Side chains and predicted binding in a minibinder for ChaB

The target is the cation transport regulator ChaB from Cyanophyceae.

Target sequence: MSQSQSSELSPEIKQLPEHAQQMFLAAFNSAKEDGMSEQAALSVGWNSLKDNYEQTNTGEWKLKPEDTNIHNKSVQSGGN

Starting binder sequence: SEEEEKELRRTARIIIRIAKRLAEIIKKRGKKDKKFIRLLRRFLKRKIKKAAEEFPNPELIKKVAREAWRIFRRALKEVQ

Predicted complex (target, then binder):
Amino acid sequence: MSQSQSSELSPEIKQLPEHAQQMFLAAFNSAKEDGMSEQAALSVGWNSLKDNYEQTNTGEWKLKPEDTNIHNKSVQSGGN
Amino acid sequence: SEEEEKELRRTARIIIRIAKRLAEIIKKRGKKDKKFIRLLRRFLKRKIKKAAEEFPNPELIKKVAREAWRIFRRALKEVQ
């Protein structure tokens, strides 16, 4: 009874909170449905997750603050 | 360029598929877990925002966003 094709998740993904895993799977499987390779779909999943979570110095994944700009993350330096 | 347009169209398809998968999660969980719903909404919002930042095509991004949010909101409506 293998109803979940995502049982092959890497140990890094399994360490994430349930909601982060659900977000990862949503993005990963959406990319696979579009015909992307497993590696490309993994990249989509990780990038989508990183849009919402950041890794701490201890390796834990924490949800980013909602739109506060406390991160000093300069996405674009010029704004051109 | 043709390559950027192909990548944008793929991104658009993936965003719509993500919205559909989030809708399925919402239908399974219902509206009782308001924090989880908020996290899913934020996930979709950030995915759209990143696409808008990466691809300078505001008309297509607006269409994708409208479709994605229609799917998301419909799921919330159906799970009372």

All structures and outcomes here are computed rather than measured, with each edit's effect inferred from a predicted interface.

What happens when the binder has arginine in place of Ile14 and glutamate in place of Lys50? Ile14, on the first helix, rests against the target's Ser30 and Ala31, and Lys50, on the second, against its Asp51. The variant is predicted to bind much more weakly, and the starting sequence remains the working design. No reliable pose emerges, but a long charged chain may fit poorly beside Ala31, and glutamate may repel Asp51.

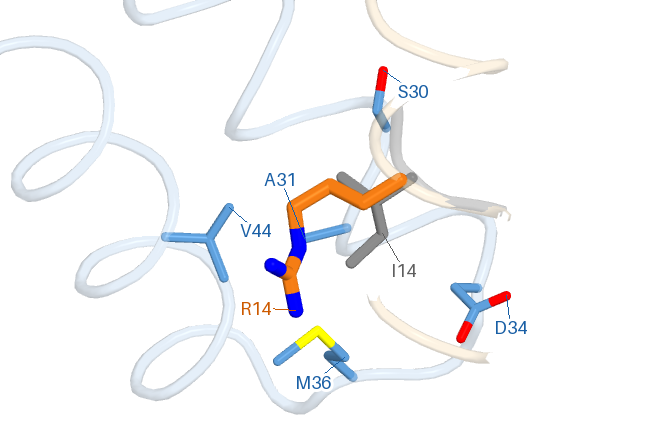
Arginine (orange) in place of Ile14 (gray), laid onto the earlier pose near target residues Ser30, Ala31 and Asp34 (blue). Each close-up shows one of several predicted models, with close polar atoms joined by dashes; the text goes by what most predictions agree on, which may be fewer bonds.

What about methionine in place of Phe43 and arginine in place of Lys49? Both sit on the second helix, where Phe43 meets the target's Met23 and Ser48 and Lys49 grazes its Asp67. This variant is predicted to bind more tightly and becomes the working design. Met43 keeps the Met23 contact, while Arg49 has no lasting partner. Elsewhere, the binder's Asp33 and Arg42 gain hydrogen bonds to the target's His19 and Asn52. Flexible methionine may let the helix settle better, though neither edit is tested alone.

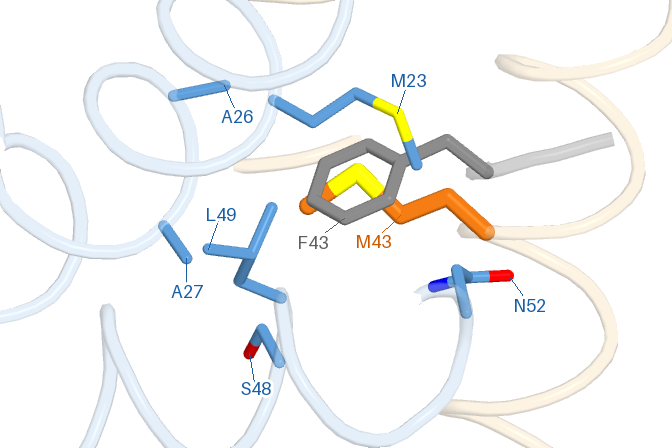
Methionine in place of Phe43, with the target's Met23, Ala27 and Ser48.

How does the binder fare with glutamate in place of Arg10, asparagine in place of Arg21, tyrosine in place of Phe36 and arginine in place of Lys47? Arg10 and Arg21 form salt bridges with the target's Asp34 and Glu33, Phe36 lies against its His19 and Gln22, and Lys47 hydrogen-bonds to its Ser48. Predicted binding is far weaker, so the edits are dropped. The placement is too uncertain to read contacts, but removing two positive charges and adding a negative one beside an acidic patch is a plausible cause.

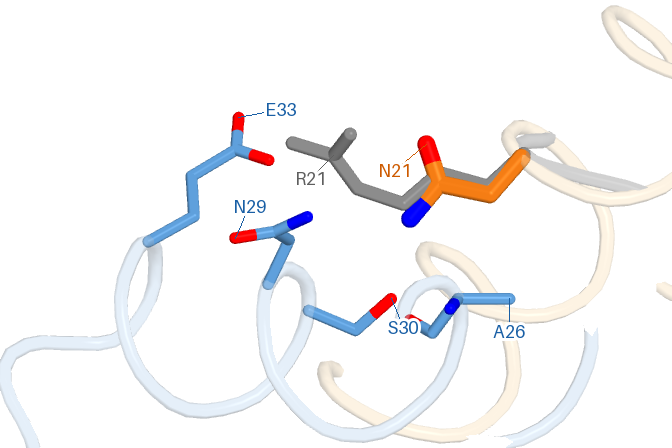
Asparagine in place of Arg21, laid onto the earlier pose near the target's Ala26, Asn29, Ser30 and Glu33.

What comes of glutamine in place of Phe36 and glutamate in place of Lys45? Phe36 covers the target's His19 and Gln22, whereas Lys45 has no regular partner. The variant is predicted to bind more weakly and is set aside. Gln36 still touches His19 and hydrogen-bonds to Gln22, Glu45 stays free, and the binder's Asp33 loses its bond to His19. A new hydrogen bond may be poor compensation for a broad nonpolar ring.

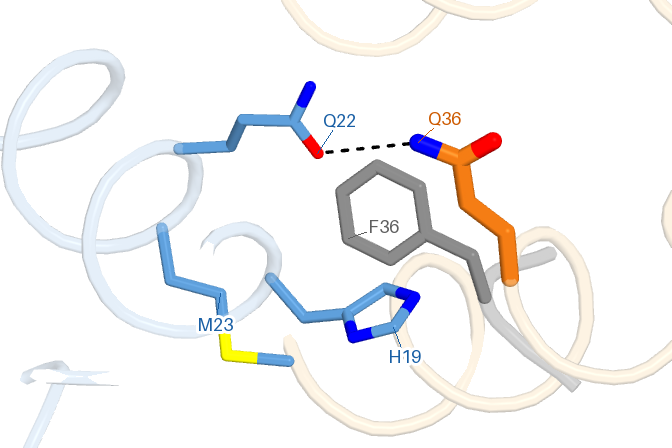
Glutamine in place of Phe36, with the target's His19, Gln22 and Met23.

And tyrosine in place of Arg21, phenylalanine in place of Met43, glutamine in place of Lys47 and serine in place of Pro58? On the target, Arg21 reaches Ala26, Asn29 and Glu33, Met43 touches Met23, and Lys47 bonds to Ser48. Pro58, on the third helix, is outside the interface. The prediction is for much weaker binding, leaving the working design unchanged. Tyr21 offers Glu33 only a hydrogen bond, and Gln47 keeps Ser48. Phe43 touches more target residues, yet the hydrogen bonds that arrived with Met43 disappear. The ring and the lost charges are both suspects.

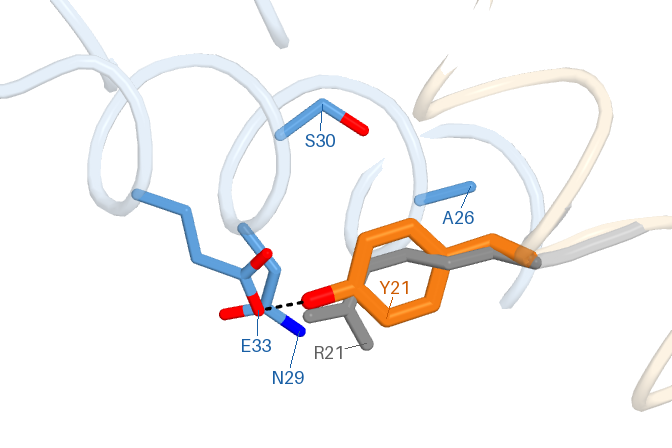
Tyrosine in place of Arg21, with the old binder laid onto the new pose near the target's Ala26, Asn29 and Glu33.

What follows from glutamine in place of Leu22 and tyrosine in place of Arg49? Leu22 only brushes the target's Ala26, and Arg49 has no consistent contact. This pair is predicted to bind much more weakly and is not kept. Tyr49 finds the target's Ile70 and Val75, but the binder shifts and its first helix changes partners. Gln22 has no steady contact, and losing leucine there may disturb the binder's own packing.

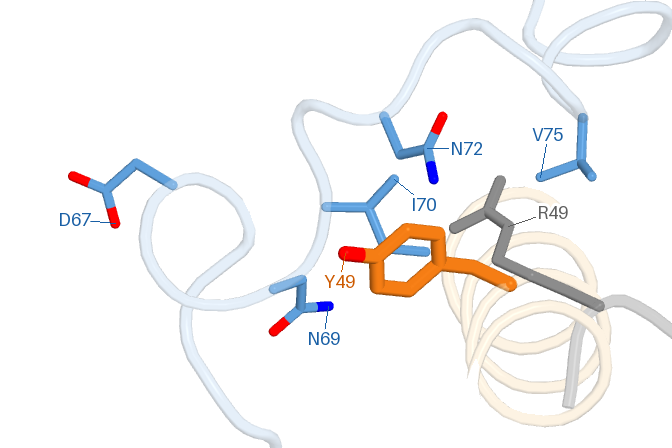
Tyrosine in place of Arg49, with the target's Ile70 and Val75.

Suppose the binder has serine in place of Ile14, asparagine in place of Arg42, isoleucine in place of Arg46 and glutamine in place of the unengaged Arg49? On the target, Ile14 meets Ser30 and Ala31, Arg42 bonds to Asn52, the Lys64 backbone and Glu66, and Arg46 bonds to the Asp51 backbone and Asp67. Binding is predicted to be far weaker, and the variant is discarded. Ser14 and Asn42 hardly reach the target, Ile46 merely leans on Asp51, and Gln49 stays free. Shorter, neutral chains probably cannot maintain this polar network.

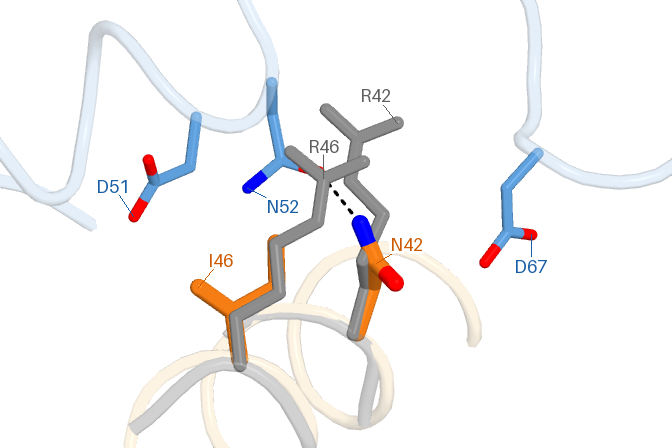
Asparagine in place of Arg42 and isoleucine in place of Arg46, with the old binder laid onto the new pose near the target's Asp51, Asn52 and Asp67.

What is the effect of tyrosine in place of Phe36, phenylalanine in place of Leu39, glutamate in place of Arg46 and alanine in place of Arg49? The first three touch the target, Phe36 at His19 and Gln22, Leu39 at Met23 and Leu63, and Arg46 at Asp51 and Asp67. The variant is predicted to bind much more weakly, so the working design stands. Tyr36 loses Gln22, Phe39 trades Met23 for His19, and Glu46 makes only glancing contact. Reversing a charge beside two target aspartates is likely part of the cost.

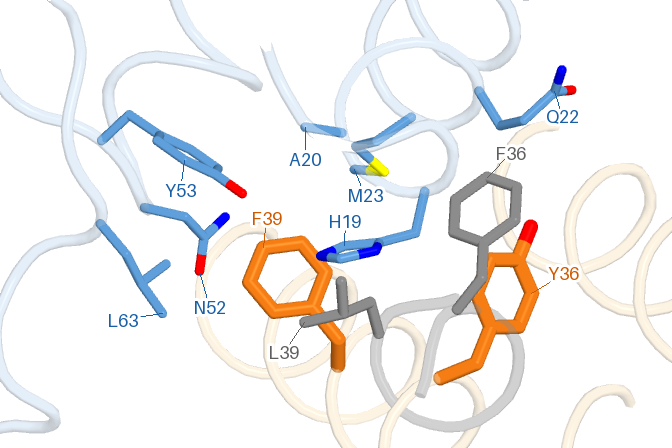
Phenylalanine in place of Leu39 and tyrosine in place of Phe36, with the target's His19, Gln22, Met23 and Leu63.

How about glutamine in place of Arg17, valine in place of Asp33, phenylalanine in place of Arg42 and leucine in place of Lys50? Arg17 pairs with the target's Glu33 and Asp34, the binder's loop residue Asp33 with His19, Arg42 with Asn52, Lys64 and Glu66, and Lys50 with Asp51. Weaker binding is predicted, and none of these is retained. The pose moves: Gln17 touches the target's Ala26, Val33 loses contact, and Phe42 and Leu50 simply rest on Glu66 and Asp51. Such packing apparently cannot replace so many polar bonds.

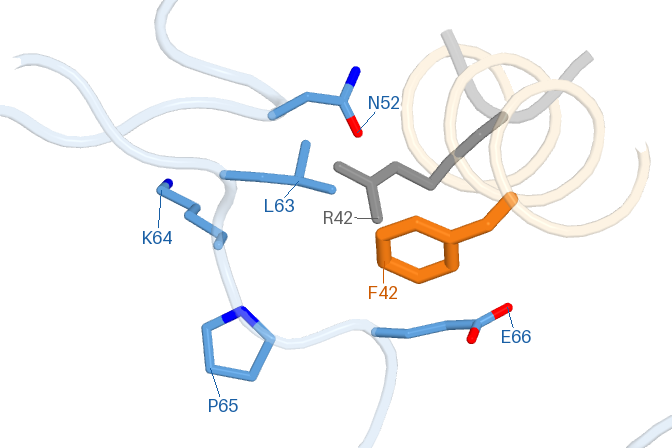
Phenylalanine in place of Arg42, with the target's Asn52, Lys64 and Glu66.

What results from tyrosine in place of Ile18, alanine in place of Lys45, glutamine in place of Arg46 and leucine in place of Arg49? Ile18 sits against the target's Ala27, Arg46 engages its Asp51 and Asp67, and the other two have no fixed partners. This variant is predicted to bind far more weakly and is dropped. Tyr18 touches the target's Ala27 and Ser30, Gln46 turns to its Asn52 and Asn69, and Leu49 reaches its Lys73. The binder shifts, and its Arg10 and Arg13 lose their salt bridges to Asp34, perhaps because tyrosine's bulk displaces the first helix.

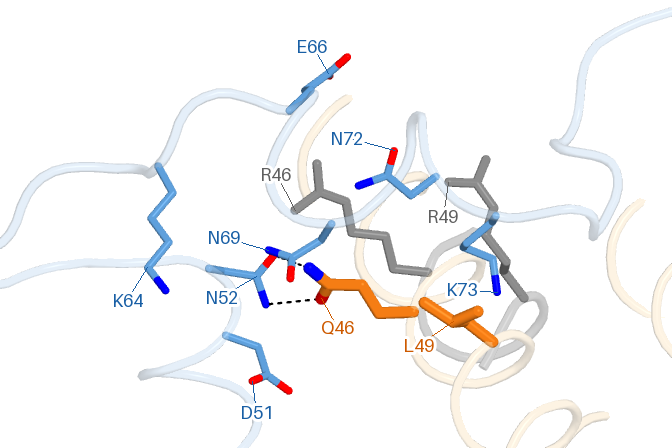
Glutamine in place of Arg46 and leucine in place of Arg49, with the target's Asp51, Asn52, Asn69 and Lys73.

What if there is tyrosine in place of Phe36, methionine in place of both Lys45 and Arg49, and asparagine in place of Lys50? Only Phe36 and Lys50 have steady target partners, His19 and Gln22 for the former and Asp51 for the latter. The variant is predicted to bind more weakly and goes no further. Asn50 hydrogen-bonds to Asp51, and the methionines skim the target's Val75 and Ile70. Tyr36 again loses Gln22, suggesting that its added hydroxyl fits poorly, though three positive charges also go.

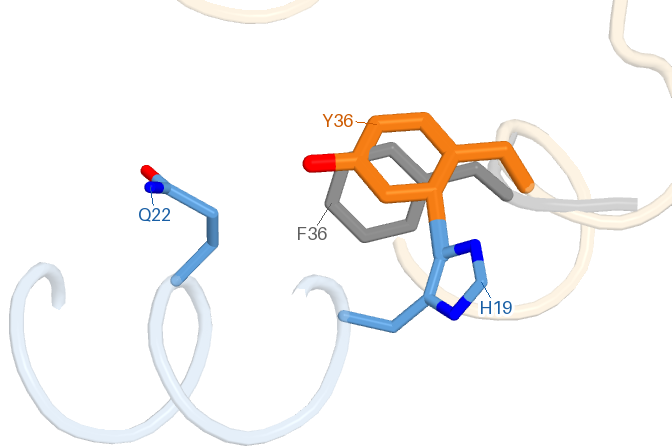
Tyrosine in place of Phe36, with the old binder laid onto the new pose near the target's His19 and Gln22.

Where do lysine in place of Arg13 and leucine in place of Arg42 lead? Arg13 forms a salt bridge with the target's Asp34, and Arg42 links its Asn52, Lys64 and Glu66. Predicted binding becomes much weaker, and the working design stays. Lys13 only grazes Asp34 despite keeping the charge, and Leu42 scarcely reaches Asn52. Arginine's length and multiple hydrogen-bond donors may matter at either site.

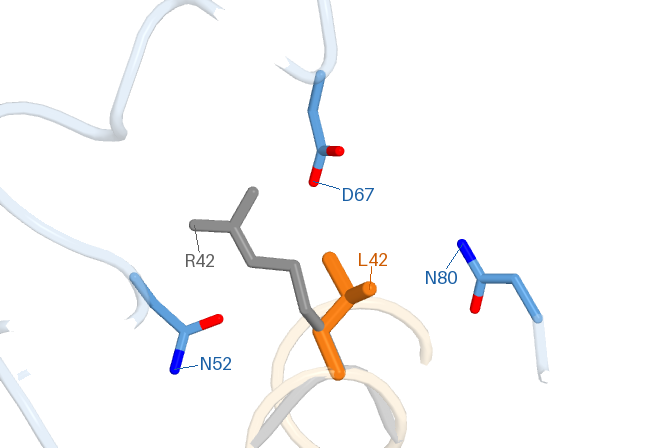
Leucine in place of Arg42, with the old binder laid onto the new pose near the target's Asn52 and Asp67.

What happens with glutamine in place of both Arg13 and Arg49, alanine in place of Arg29 and glutamate in place of Lys47? Arg13 and Arg29 pair with the target's Asp34 and Glu18, Lys47 bonds to its Ser48, and Arg49 is free. The variant is predicted to bind much more weakly and is left behind. Both salt bridges vanish, although Gln49 finds the target's Val75. Glu47 keeps the Ser48 bond but lies near the target's Asp51, where like charges probably repel.

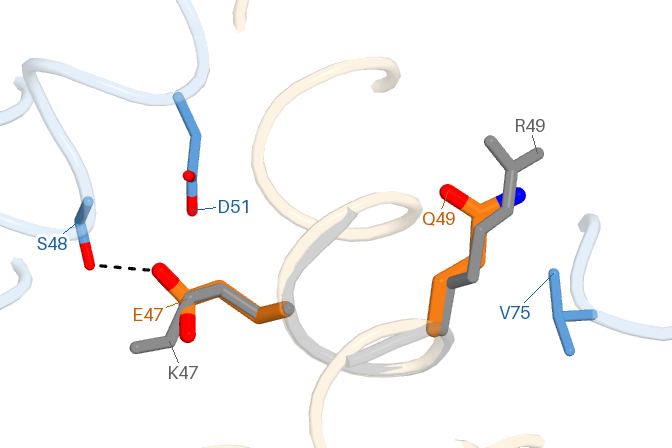
Glutamate in place of Lys47 and glutamine in place of Arg49, with the old binder laid onto the new pose near the target's Ser48, Asp51 and Val75.

And lysine in place of Met43 with histidine in place of Arg46? Met43 lies against the target's Met23, and Arg46 bonds to its Asp51 and Asp67. Far weaker binding is predicted, so neither edit stays. With no dependable pose, the explanation is tentative: lysine brings charge to a nonpolar spot, while histidine is shorter than arginine and mostly neutral.

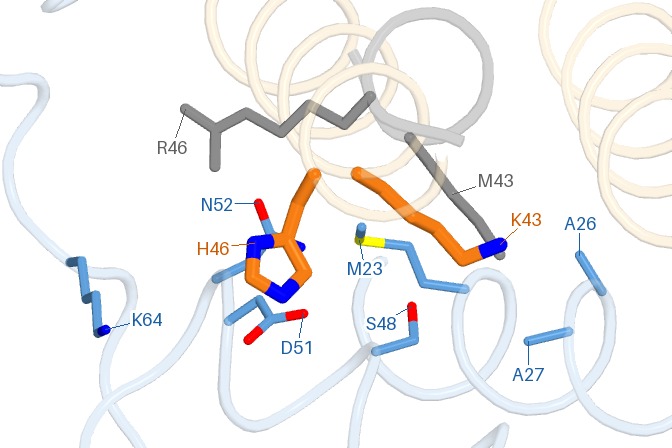
Lysine in place of Met43 and histidine in place of Arg46, with the target's Met23, Ala27 and Asp51.

How does the binder fare with lysine in place of both Arg17 and Arg46, leucine in place of Ile25 and isoleucine in place of Val79? On the target, Arg17 pairs with Glu33 and Asp34, Arg46 engages Asp51 and Asp67, and Ile25 brushes Gln22. Val79 has no steady contact. The variant is predicted to bind more tightly and takes over as the working design. Lys17 keeps the Asp34 salt bridge and Lys46 the Asp51 backbone bond, though the bridges to Glu33 and Asp67 lapse. Leu25 and Ile79 add no contacts. The binder's Arg21, Leu39 and Lys45 gain links to the target's Ser30, His19 and Gln76, suggesting a better overall fit that cannot be credited to one edit.

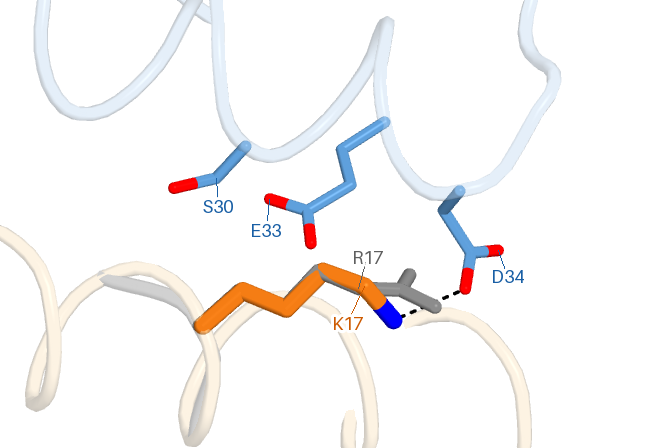
Lysine in place of Arg17, with the old binder laid onto the new pose near the target's Ser30, Glu33 and Asp34.

What about valine in place of Ile14, tyrosine in place of Phe36, glutamate in place of Ile48 and histidine in place of Lys50? On the target, Ile14 now meets Ala31 and Asp34, Phe36 covers His19 and Gln22, Ile48 grazes Val75, and Lys50 pairs with Asp51. This combination is predicted to bind more weakly and is not adopted. Val14 keeps its neighbors and His50 hydrogen-bonds to Asp51, but Tyr36 loses Gln22 and Glu48 has no partner. Tyrosine and the added negative charge may both contribute.

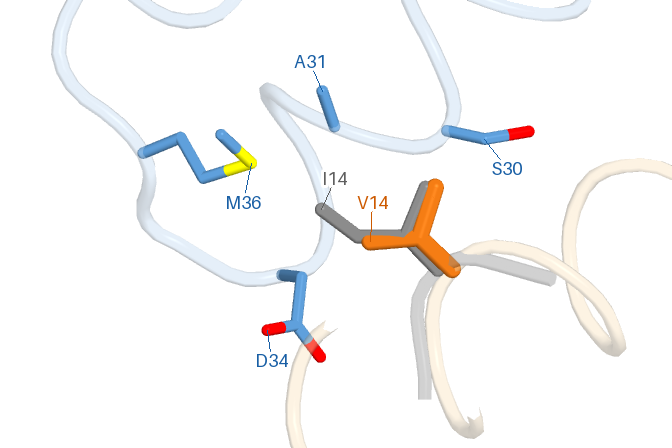
Valine in place of Ile14, with the target's Ser30, Ala31 and Asp34.

What comes of methionine in place of both Ile48 and Lys50? Ile48 lightly touches the target's Val75, and Lys50 forms a salt bridge with its Asp51. The variant is predicted to bind about as tightly as the working design, which remains. Met48 settles against Val75, while Met50 nearly leaves Asp51. Either the salt bridge contributes little or the new packing offsets its loss.

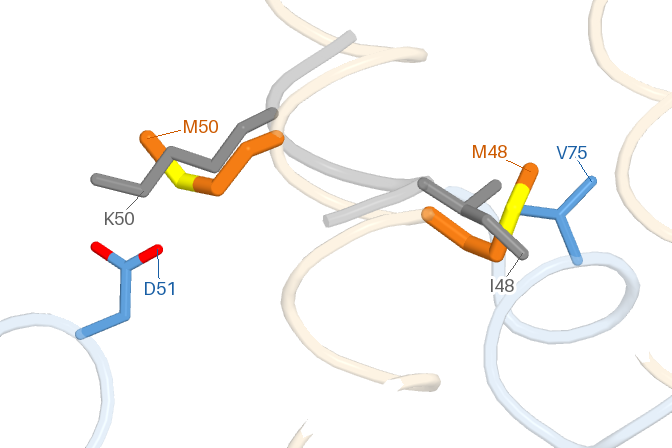
Methionine in place of both Lys50 and Ile48, with the target's Asp51 and Val75.

What follows from leucine in place of Phe36, histidine in place of both Arg42 and Met43, and phenylalanine in place of Ala65? On the target, Phe36 meets His19 and Gln22, Arg42 bonds to Asn52 and Lys64, Met43 touches Met23 and Ala27, and Ala65 skims Val75. Binding is predicted to be much weaker, and the edits are dropped. Leu36 loses Gln22, His42 hardly reaches Asn52, and Phe65 has no steady contact. His43 bonds to Asn52 but gives up Ala27, probably too little to repay the losses around it.

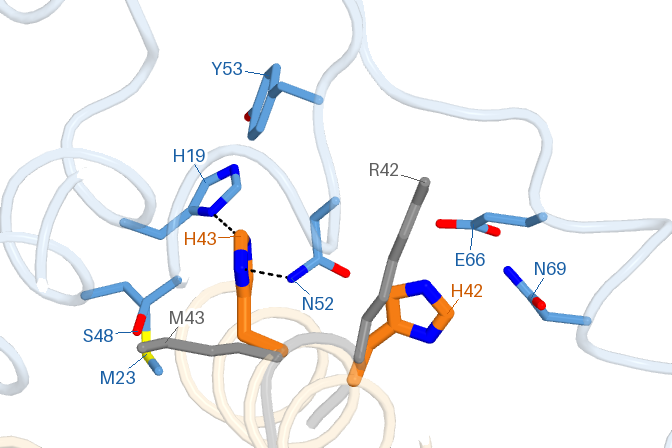
Histidine in place of both Met43 and Arg42, with the target's Met23, Asn52 and Tyr53.

The best design overall carries Lys17, Leu25, Met43, Lys46, Arg49 and Ile79. It is predicted to bind much more tightly than the starting binder, with a confidently modelled interface.

Final binder sequence: SEEEEKELRRTARIIIKIAKRLAELIKKRGKKDKKFIRLLRRMLKKKIRKAAEEFPNPELIKKVAREAWRIFRRALKEIQ

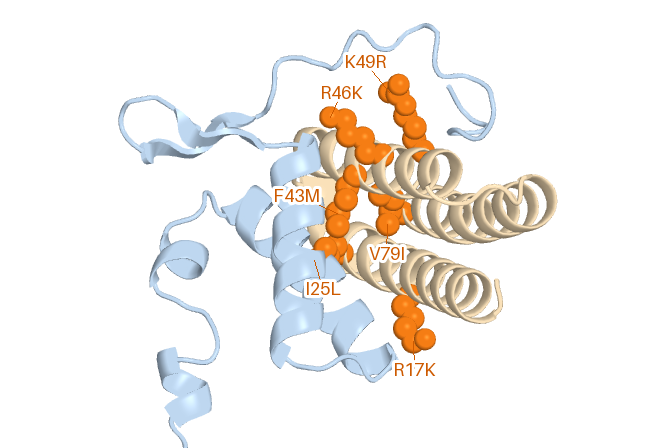
The final complex, with the target pale blue, the binder pale orange and side chains that differ from the start as orange spheres.

So what does ChaB want from a binder? The predictions favor long, positively charged side chains along the first helix: Arg10, Arg13 and Lys17 at the target's Asp34, Arg21 at its Glu33, and Arg29 at its Glu18. Between them, the binder's Ile14 and Ile18 provide compact nonpolar surfaces for the target's Ala31 and Ala27.

On the second helix, the predictions favor Phe36, Leu39 and flexible Met43 over the target's His19, Gln22 and Met23. Beside them, they favor Arg42 for the target's Asn52 and Lys64 backbone, lysine or arginine at binder position 46 for its Asp51, and Lys47 for its Ser48. Binder positions 48 and 50 tolerate methionine together.

The predictions disfavor glutamate facing the target's acidic residues, charged or polar side chains at binder position 43, and the tested replacements for the binder's Phe36 and Arg42. Because every variant combines edits, these preferences are inferences from patterns rather than isolated effects.